The target was phosphopantetheine-binding protein: MSLVDEVSALWGEYLDGCEVGADDDFFALGGNSLIGIQIIDRVSQDYGVELSVRAFYLAQTPARVAELIARGRALP

The starting antibody Fv, numbered sequentially along each chain, was: VH: EVQLVESGGGLVQPGGSLRLSCAASGFTGSDYIMHWVRQAPGKGLEWVASIRPEDDSTSYADSVKGRFTISADTSKNTAYLQMNSLRAEDTAVYYCARTGDLDYLDDNDILGMVYWGQGTLVTVSS VL: DIQMTQSPSSLSASVGDRVTITCRASQSIYSEFAWYQQKPGKAPKLLIYSDTSLYSGVPSRFSGSRSGTDFTLTISSLQPEDFATYYCQQLHPLDNIWTFGQGTKVEIK

A model of the two together, with the target as the first chain:
């Protein structure tokens, strides 16, 4: 399962089982600040990466969030 | 030199429709958020709608949901506001406004409304 | 829903006065705030972004600060060109909200 697929599934957990594609927009799927922060916290727990709220907002899609996670894992 | 120019304002009867345009020039970034902000005569600023053209995500103020539609044509560097079912309370100067250039990999970008047009007047009058 | 209260709605001041304008938001923990100046018949101009950052070309007498749910614009020594209306804006990225305060008119005493 690719990291993008993992992030898409994670979004689905918090968006009431909504099927989430790699390029689907967080807000178009009903995202809000509460759900967004729950996902940010889950990314910290599952991947050890601390995403900023601003970075998460600007990324908006599972594919871009996966890129942020991958960059965060590569940092020393 | 960067510039935003609104057009399409005018006088319209209640229940009518109008389409506003915001032509952008001089910008080089591909990711940004374009907004429509209105100001009724003698009143404050009211955010109306936003679009991020890169992914076509949109949002609307509750006062205009279901009546107004924001869109963009990136090949023309132009954003639009389609206004339907107009009411007297929609009378205002309509500004387009734009963030700085955005990059989701860069936390230093400006999300505030950096650039503003001069506004276009919409009058809804019986 | 997120609500913002900007105060005062108007004030009278003299050149040289210290002026303070406050916005309070009911849900602000992850919001950014911006401040704008608007003169009659003109489009607004950005003064402060990201709570405290001074936009390019804005005089250093303007400053922004944040304390809990309160966001403050301060003009340390009011100048003749500062008589204008000021707006705060809450940028709540995760809720896609771009709300303005009601404005504060700063007038000559």
């Amino acid at each position: 399962m690719s990291l993008v697929d993992e992030v898409s599934a994670l979004w689905g957990e918090y968006l009431d089982g909504c099927e989430v594609g790699a390029d689907d927009d967080f807000f178009a799927l009903g995202g809000n600040s509460l759900i967004g922060i729950q996902i940010i916290d889950r990314v910290s727990q599952d991947y050890g990466v601390e995403l900023s709220v601003r970075a998460f907002y600007l990324a908006q899609t599972p594919a871009r969030v996966a890129e942020l996670i991958a960059r965060g894992r590569a940092l020393p | 030199e960067v510039q935003l120019v609104e057009s399409g304002g005018g006088l319209v009867q209640p229940g009518g429709s109008l389409r506003l345009s915001c032509a952008a020039s001089g910008f080089t970034g591909s990711d940004y958020i374009m907004h429509w902000v209105r100001q009724a005569p003698g009143k404050g600023l009211e955010w109306v709608a936003s679009i991020r053209p890169e992914d076509d995500s949109t949002s609307y103020a509750d006062s205009v949901k279901g009546r107004f539609t924001i869109s963009a044509d990136t090949s023309k560097n132009t954003a639009y506001l389609q206004m339907n079912s107009l009411r007297a309370e929609d009378t205002a100067v309509y500004y387009c406004a734009r963030t700085g250039d955005l990059d989701y990999l860069d936390d230093n970008d400006i999300l505030g409304m950096v650039y503003w047009g001069q506004g276009t007047l919409v009058t809804v009058s019986s | 829903d997120i609500q913002m209260t900007q105060s005062p709605s108007s004030l009278s001041a003299s050149v040289g006065d210290r002026v303070t304008i406050t916005c309070r938001a009911s849900q602000s923990i992850y919001s950014e705030f911006a401040w704008y100046q608007q003169k009659p018949g003109k489009a607004p101009k950005l003064l402060i972004y990201s709570d405290t950052s001074l936009y390019s070309g804005v005089p250093s007498r303007f400053s922004g600060s944040r304390s809990g749910t309160d966001f403050t614009l301060t003009i340390s020594s009011l100048q003749p060109e500062d008589f204008a209306t000021y707006y705060c804006q809450q940028l709540h990225p995760l809720d896609n909200i771009w709300t303005f305060g009601q404005g504060t008119k700063v007038e000559i005493k």

All structures and effects on binding were computed rather than measured, reflecting how a structure prediction model judged each interface.

Trial 1 made the swap light D95H in CDR-L3, where Asp95 lay against target Ser33 and hydrogen-bonded to it. Predicted affinity decreased sharply, and the starting design remained the current lead. The variant could not be placed reliably on the target, so a poor fit of the bulkier ring beside Ser33 was only a possibility.

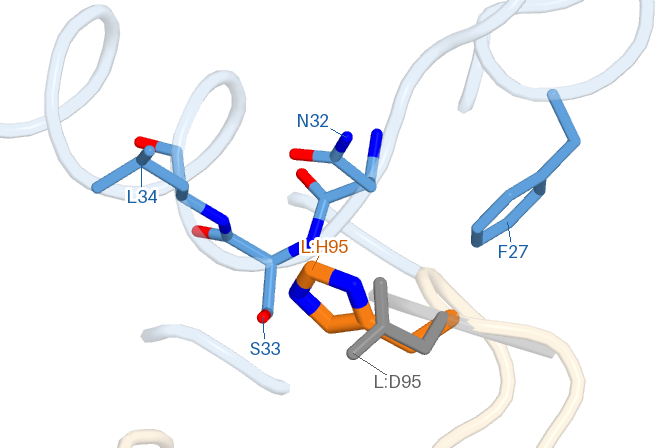
Light D95H laid onto the earlier pose near target Phe27, Asn32, Ser33 and Leu34, with the old side chain gray, the new one orange and target residues blue. These views use one predicted model apiece and draw its polar contacts as dashes; the description keeps to bonds found in a majority of the models.

Trial 2 combined heavy L102T + L111V in CDR-H3. Leu102 grazed target Leu58, and Leu111 rested on target Arg54. The pair underperformed the current lead in silico and was dropped. Thr102 settled against Leu58 and Val111 still met Arg54. Both swaps removed nonpolar surface, a possible cost, but neither could be blamed individually.

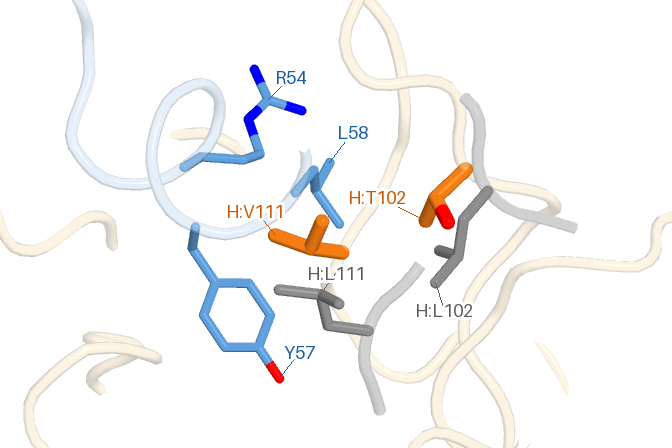
Heavy L102T + L111V with target Arg54, Tyr57 and Leu58.

Trial 3 tested heavy Y104L in CDR-H3. Tyr104 spread across target Leu58, Ala59, Arg64, Glu67 and Leu68 and hydrogen-bonded to Glu67. The swap was predicted to be very harmful and was discarded. Leu104 retained only Ala59, although heavy Leu105 picked up Leu68. Leucine probably could not replace the broad ring and its hydroxyl on this helical surface.

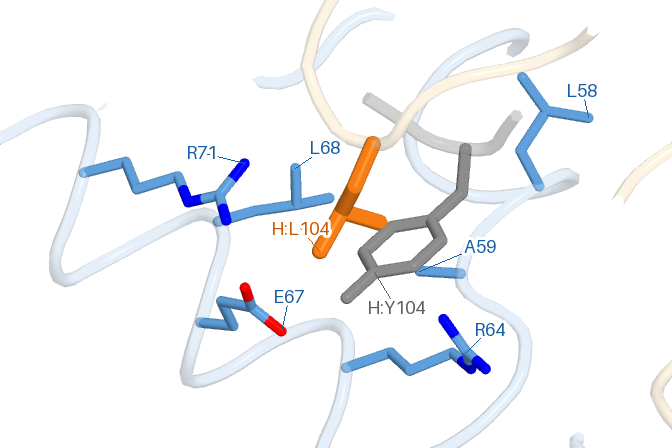
Heavy Y104L with target Leu58, Ala59, Arg64, Glu67 and Leu68.

Trial 4 introduced heavy L111K, replacing the leucine that leaned on target Arg54. Predicted affinity fell far below that of the current lead, which stayed. Lys111 still lay against Arg54, and heavy Leu105 gained target Leu68. Repulsion between the adjacent positive charges of lysine and arginine was the likely problem.

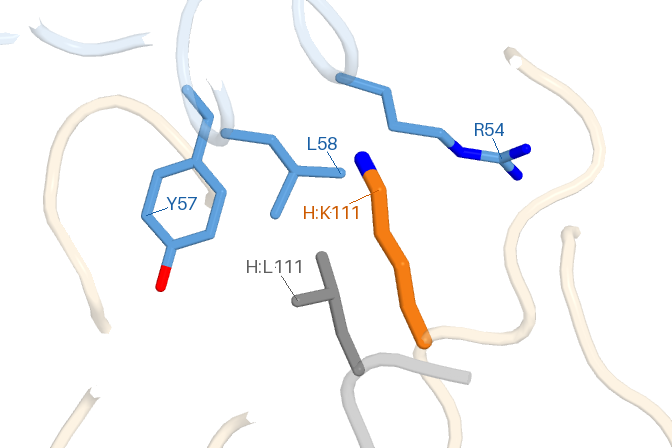
Heavy L111K beside target Arg54, Tyr57 and Leu58.

Trial 5 paired light S50M + N96W. Ser50 in CDR-L2 only brushed target Arg54, as Asn96 in CDR-L3 did target Tyr57. The pair was predicted to be harmless but offered no gain and was not kept. Met50 and Trp96 remained just as marginal, suggesting that their extra bulk added little packing.

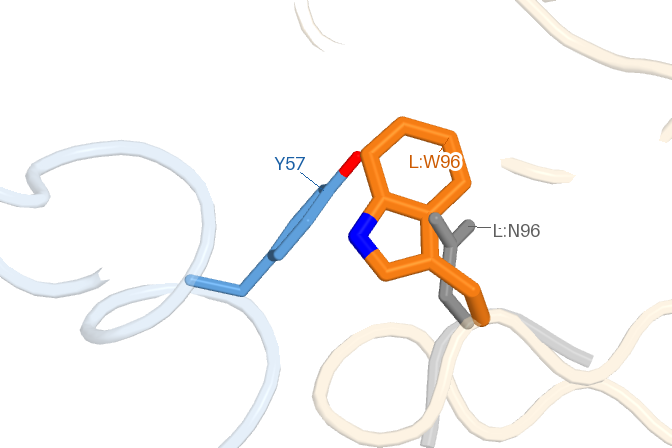
Light N96W near target Tyr57, with the old binder laid onto the new pose.

Trial 6 made heavy D109S in CDR-H3, where the backbone of Asp109 hydrogen-bonded to target Arg54. Predicted affinity increased, and the variant became the current lead. Ser109 preserved that bond, while heavy Leu111 gained contact with target Tyr57. The smaller, neutral side chain may have let the loop settle better in this particular design.

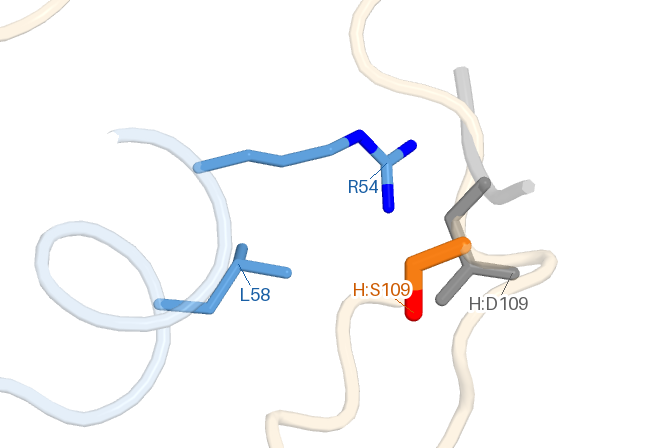
Heavy D109S with target Arg54 and Leu58.

Trial 7 tested heavy L111Q at a leucine now touching both target Arg54 and Tyr57. The variant underperformed in silico and was set aside. Gln111 held on to Arg54 but lost Tyr57, probably because a polar amide suited the aromatic surface less well than leucine had.

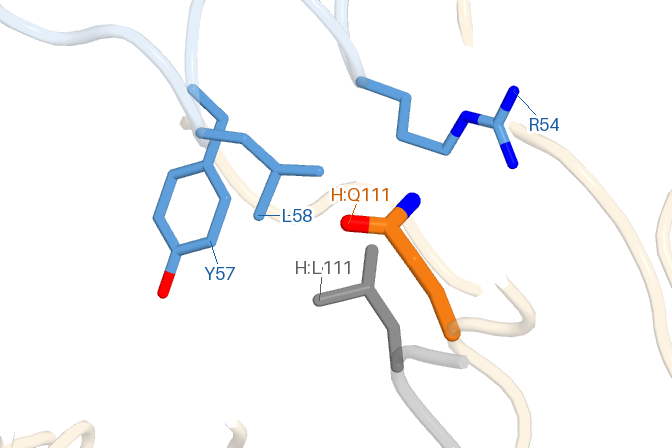
Heavy L111Q with target Arg54, Tyr57 and Leu58.

Trial 8 introduced light E32W in CDR-L1, where Glu32 formed a salt bridge with target Arg54. A large decrease in predicted affinity left the current lead in place. Trp32 pressed against target Val53 and Arg54, but this packing apparently could not make up for the lost charge pairing.

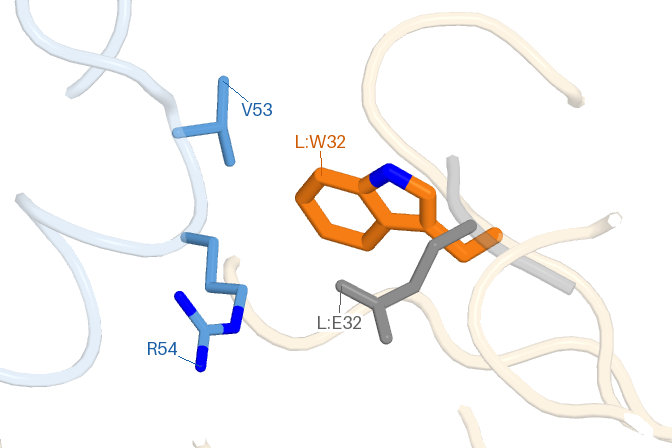
Light E32W beside target Val53 and Arg54.

Trial 9 combined heavy Y104L + light D95S. Tyr104 covered target Leu58, Ala59, Arg64, Glu67 and Leu68, with a hydrogen bond to Glu67, while Asp95 bonded to target Ser33. The combination was predicted to be harmful and was dropped. The binder adopted a different pose, with Leu104 merely skimming target Ala55, Leu58 and Leu68, and Ser95 hydrogen-bonding to target Gln60. Altering two anchors together may have allowed the shift, which obscured the serine's own effect.

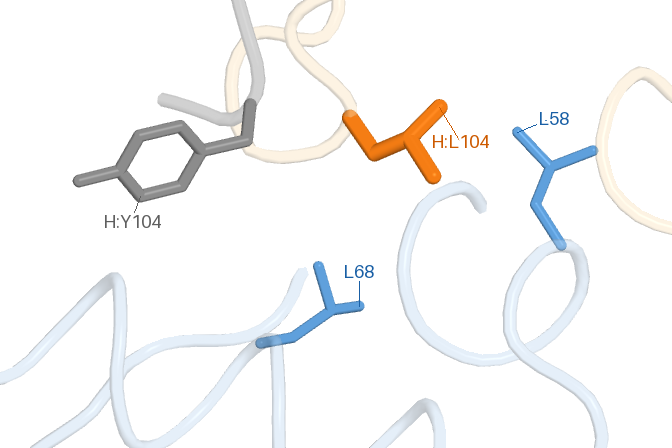
Heavy Y104L near target Leu58 and Leu68, with the old binder laid onto the new pose.

Trial 10 made light S53N in CDR-L2, at a serine with no lasting hold on the target. Predicted affinity was essentially unchanged, and the swap was not adopted. Asn53 found no stable partner either, as might be expected outside the interface.

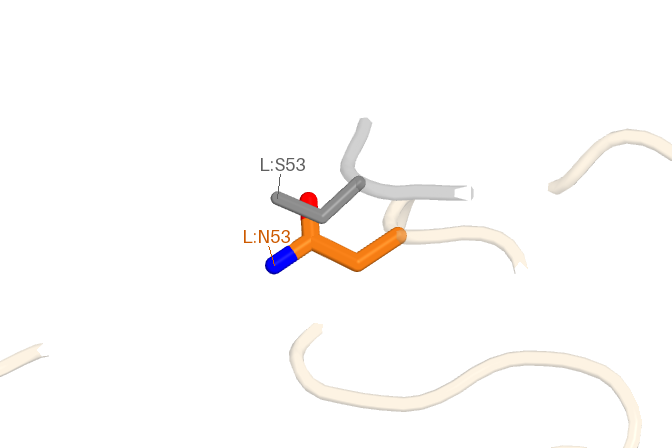
Light S53N, with no target residue near enough to draw.

Trial 11 tested heavy Y104D, replacing the tyrosine that spanned the target patch around Leu58, Arg64 and Glu67. It heavily underperformed the current lead in silico and was discarded. Asp104 made no persistent contact with the target. It was probably too short and polar for the patch, and its charge may have been unwelcome near Glu67.

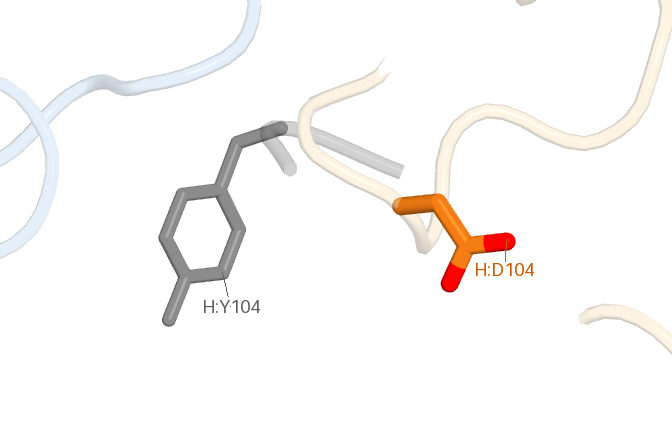
Heavy Y104D, with the old binder laid onto the new pose and no target residue near enough to draw.

Trial 12 paired light P93L + D95N in CDR-L3. Pro93 sat against target Tyr57, and Asp95 hydrogen-bonded to target Ser33. This design outperformed the current lead in silico and replaced it. Leu93 reached target Val53 and Arg54 as well as Tyr57, and Asn95 kept a bond to Ser33. Elsewhere, heavy Asp31 gained a salt bridge with target Arg64, and heavy Ser57 met target Asp25. Broader nonpolar packing alongside a preserved hydrogen bond was a plausible explanation, though neither swap was tested alone.

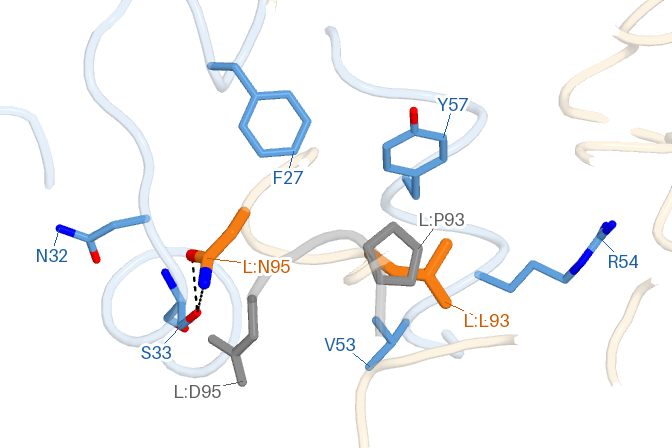
Light P93L + D95N with target Ser33, Val53, Arg54 and Tyr57.

Trial 13 combined heavy N108D + L111I in CDR-H3. Asn108 grazed target Arg54, while Leu111 now rested on target Tyr57 and Leu58. The pair made little difference to predicted affinity and was not carried forward. Asp108 had no regular partner, Ile111 touched Arg54, Tyr57 and Leu58, and heavy Ser109 lost its contact with Leu58. Isoleucine seemed able to fill leucine's hydrophobic role.

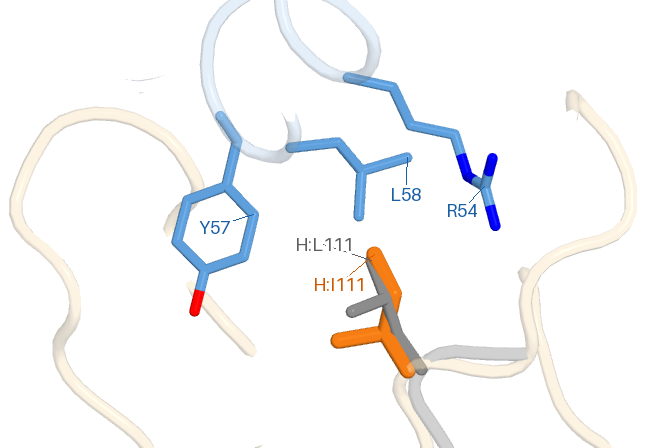
Heavy L111I with target Arg54, Tyr57 and Leu58.

Trial 14 made heavy S109D, restoring the starting residue. Ser109 bonded to target Arg54 through its backbone and lay against target Leu58. The reversal was predicted to be harmless, and the current lead kept serine. Asp109 made the same contacts, consistent with a bond that needed no particular side chain. Serine's earlier advantage apparently depended on the surrounding design, although the contacts did not show why.

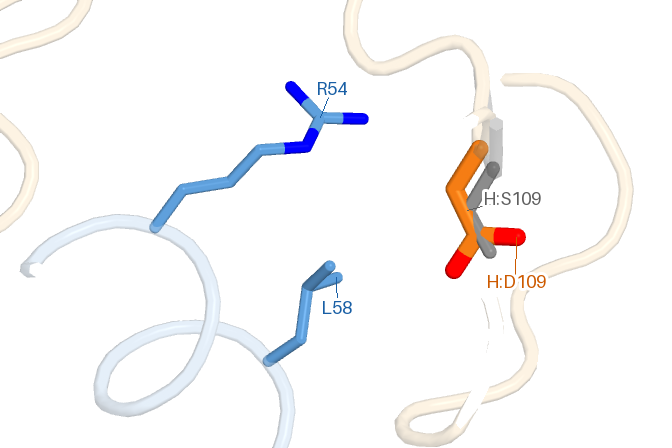
Heavy S109D with target Arg54 and Leu58.

Trial 15 introduced heavy D55L in CDR-H2, where Asp55 sat against another acidic residue, target Asp25. The swap was predicted to be helpful and became part of the current lead. Leu55 nestled against target Gln60 and Thr61, and new hydrogen bonds joined heavy Arg52 to Gln60 and heavy Ser57 to Asp25. Removing the charge repulsion probably let this loop fit more closely.

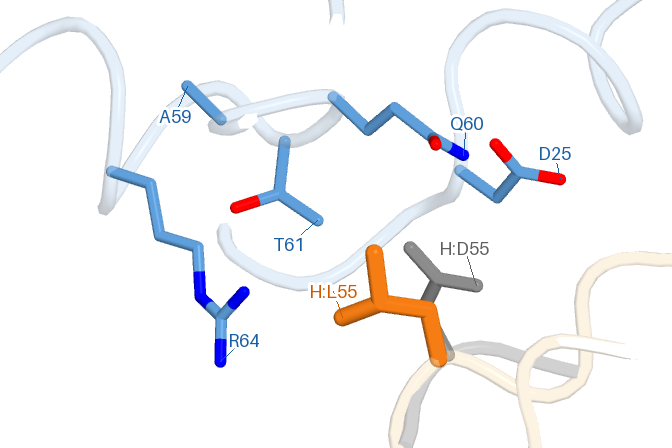
Heavy D55L with target Asp25, Gln60 and Thr61.

Trial 16 paired heavy E54M + D106G. Glu54 in CDR-H2 formed a salt bridge with target Arg64, and Asp106 in CDR-H3 brushed target Leu58. The variant roughly matched the current lead in silico and was not kept. Met54 scarcely reached Arg64, Gly106 made no sustained contact, and heavy Asp107 lost its backbone bond to target Arg54. New packing of heavy Leu105 against target Glu67 and of light Glu32 against Arg54 may have offset those losses.

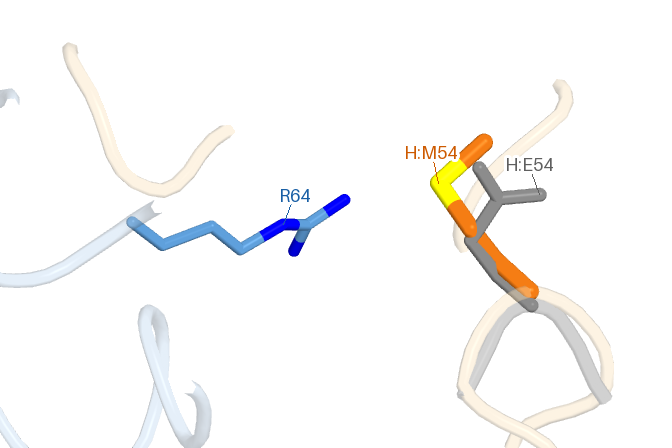
Heavy E54M beside target Arg64.

The best design overall came from trial 15 and carried heavy D55L + D109S and light P93L + D95N. It far outperformed the start in silico, with a confidently modelled interface. Its sequence was: VH: EVQLVESGGGLVQPGGSLRLSCAASGFTGSDYIMHWVRQAPGKGLEWVASIRPELDSTSYADSVKGRFTISADTSKNTAYLQMNSLRAEDTAVYYCARTGDLDYLDDNSILGMVYWGQGTLVTVSS VL: DIQMTQSPSSLSASVGDRVTITCRASQSIYSEFAWYQQKPGKAPKLLIYSDTSLYSGVPSRFSGSRSGTDFTLTISSLQPEDFATYYCQQLHLLNNIWTFGQGTKVEIK

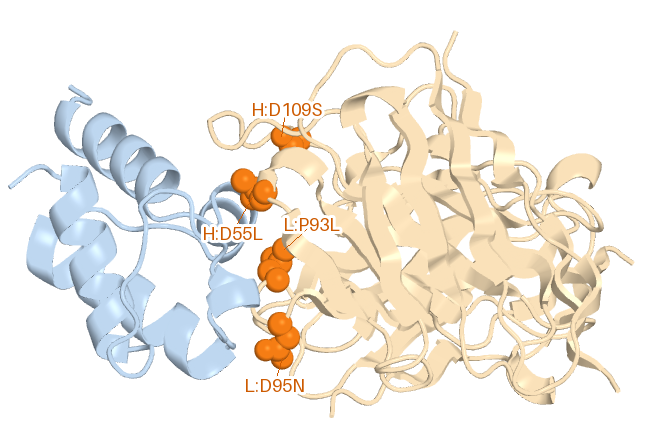
The final complex, with the target pale blue, the binder pale orange and side chains that differ from the start as orange spheres.

Against this target, the predictions favored tyrosine at heavy 104, covering target Leu58, Ala59, Arg64, Glu67 and Leu68, and glutamate at light 32, paired with target Arg54. They preferred a leucine-sized hydrophobic side chain at heavy 111, against target Tyr57 and Leu58, and an uncharged leucine at heavy 55, against target Gln60 and Thr61. In CDR-L3, they favored leucine at light 93, over target Val53, Arg54 and Tyr57, together with a compact hydrogen-bonding residue at light 95 for target Ser33. Heavy 109 bonded through its backbone and ultimately tolerated serine or aspartate.

The predictions argued against shrinking heavy Tyr104, making heavy 111 polar, trading the light Glu32 salt bridge for bulk, putting histidine at light 95, or placing like charges against target Arg54 or Asp25. Larger side chains at light 50, 53 and 96 brought no predicted gain.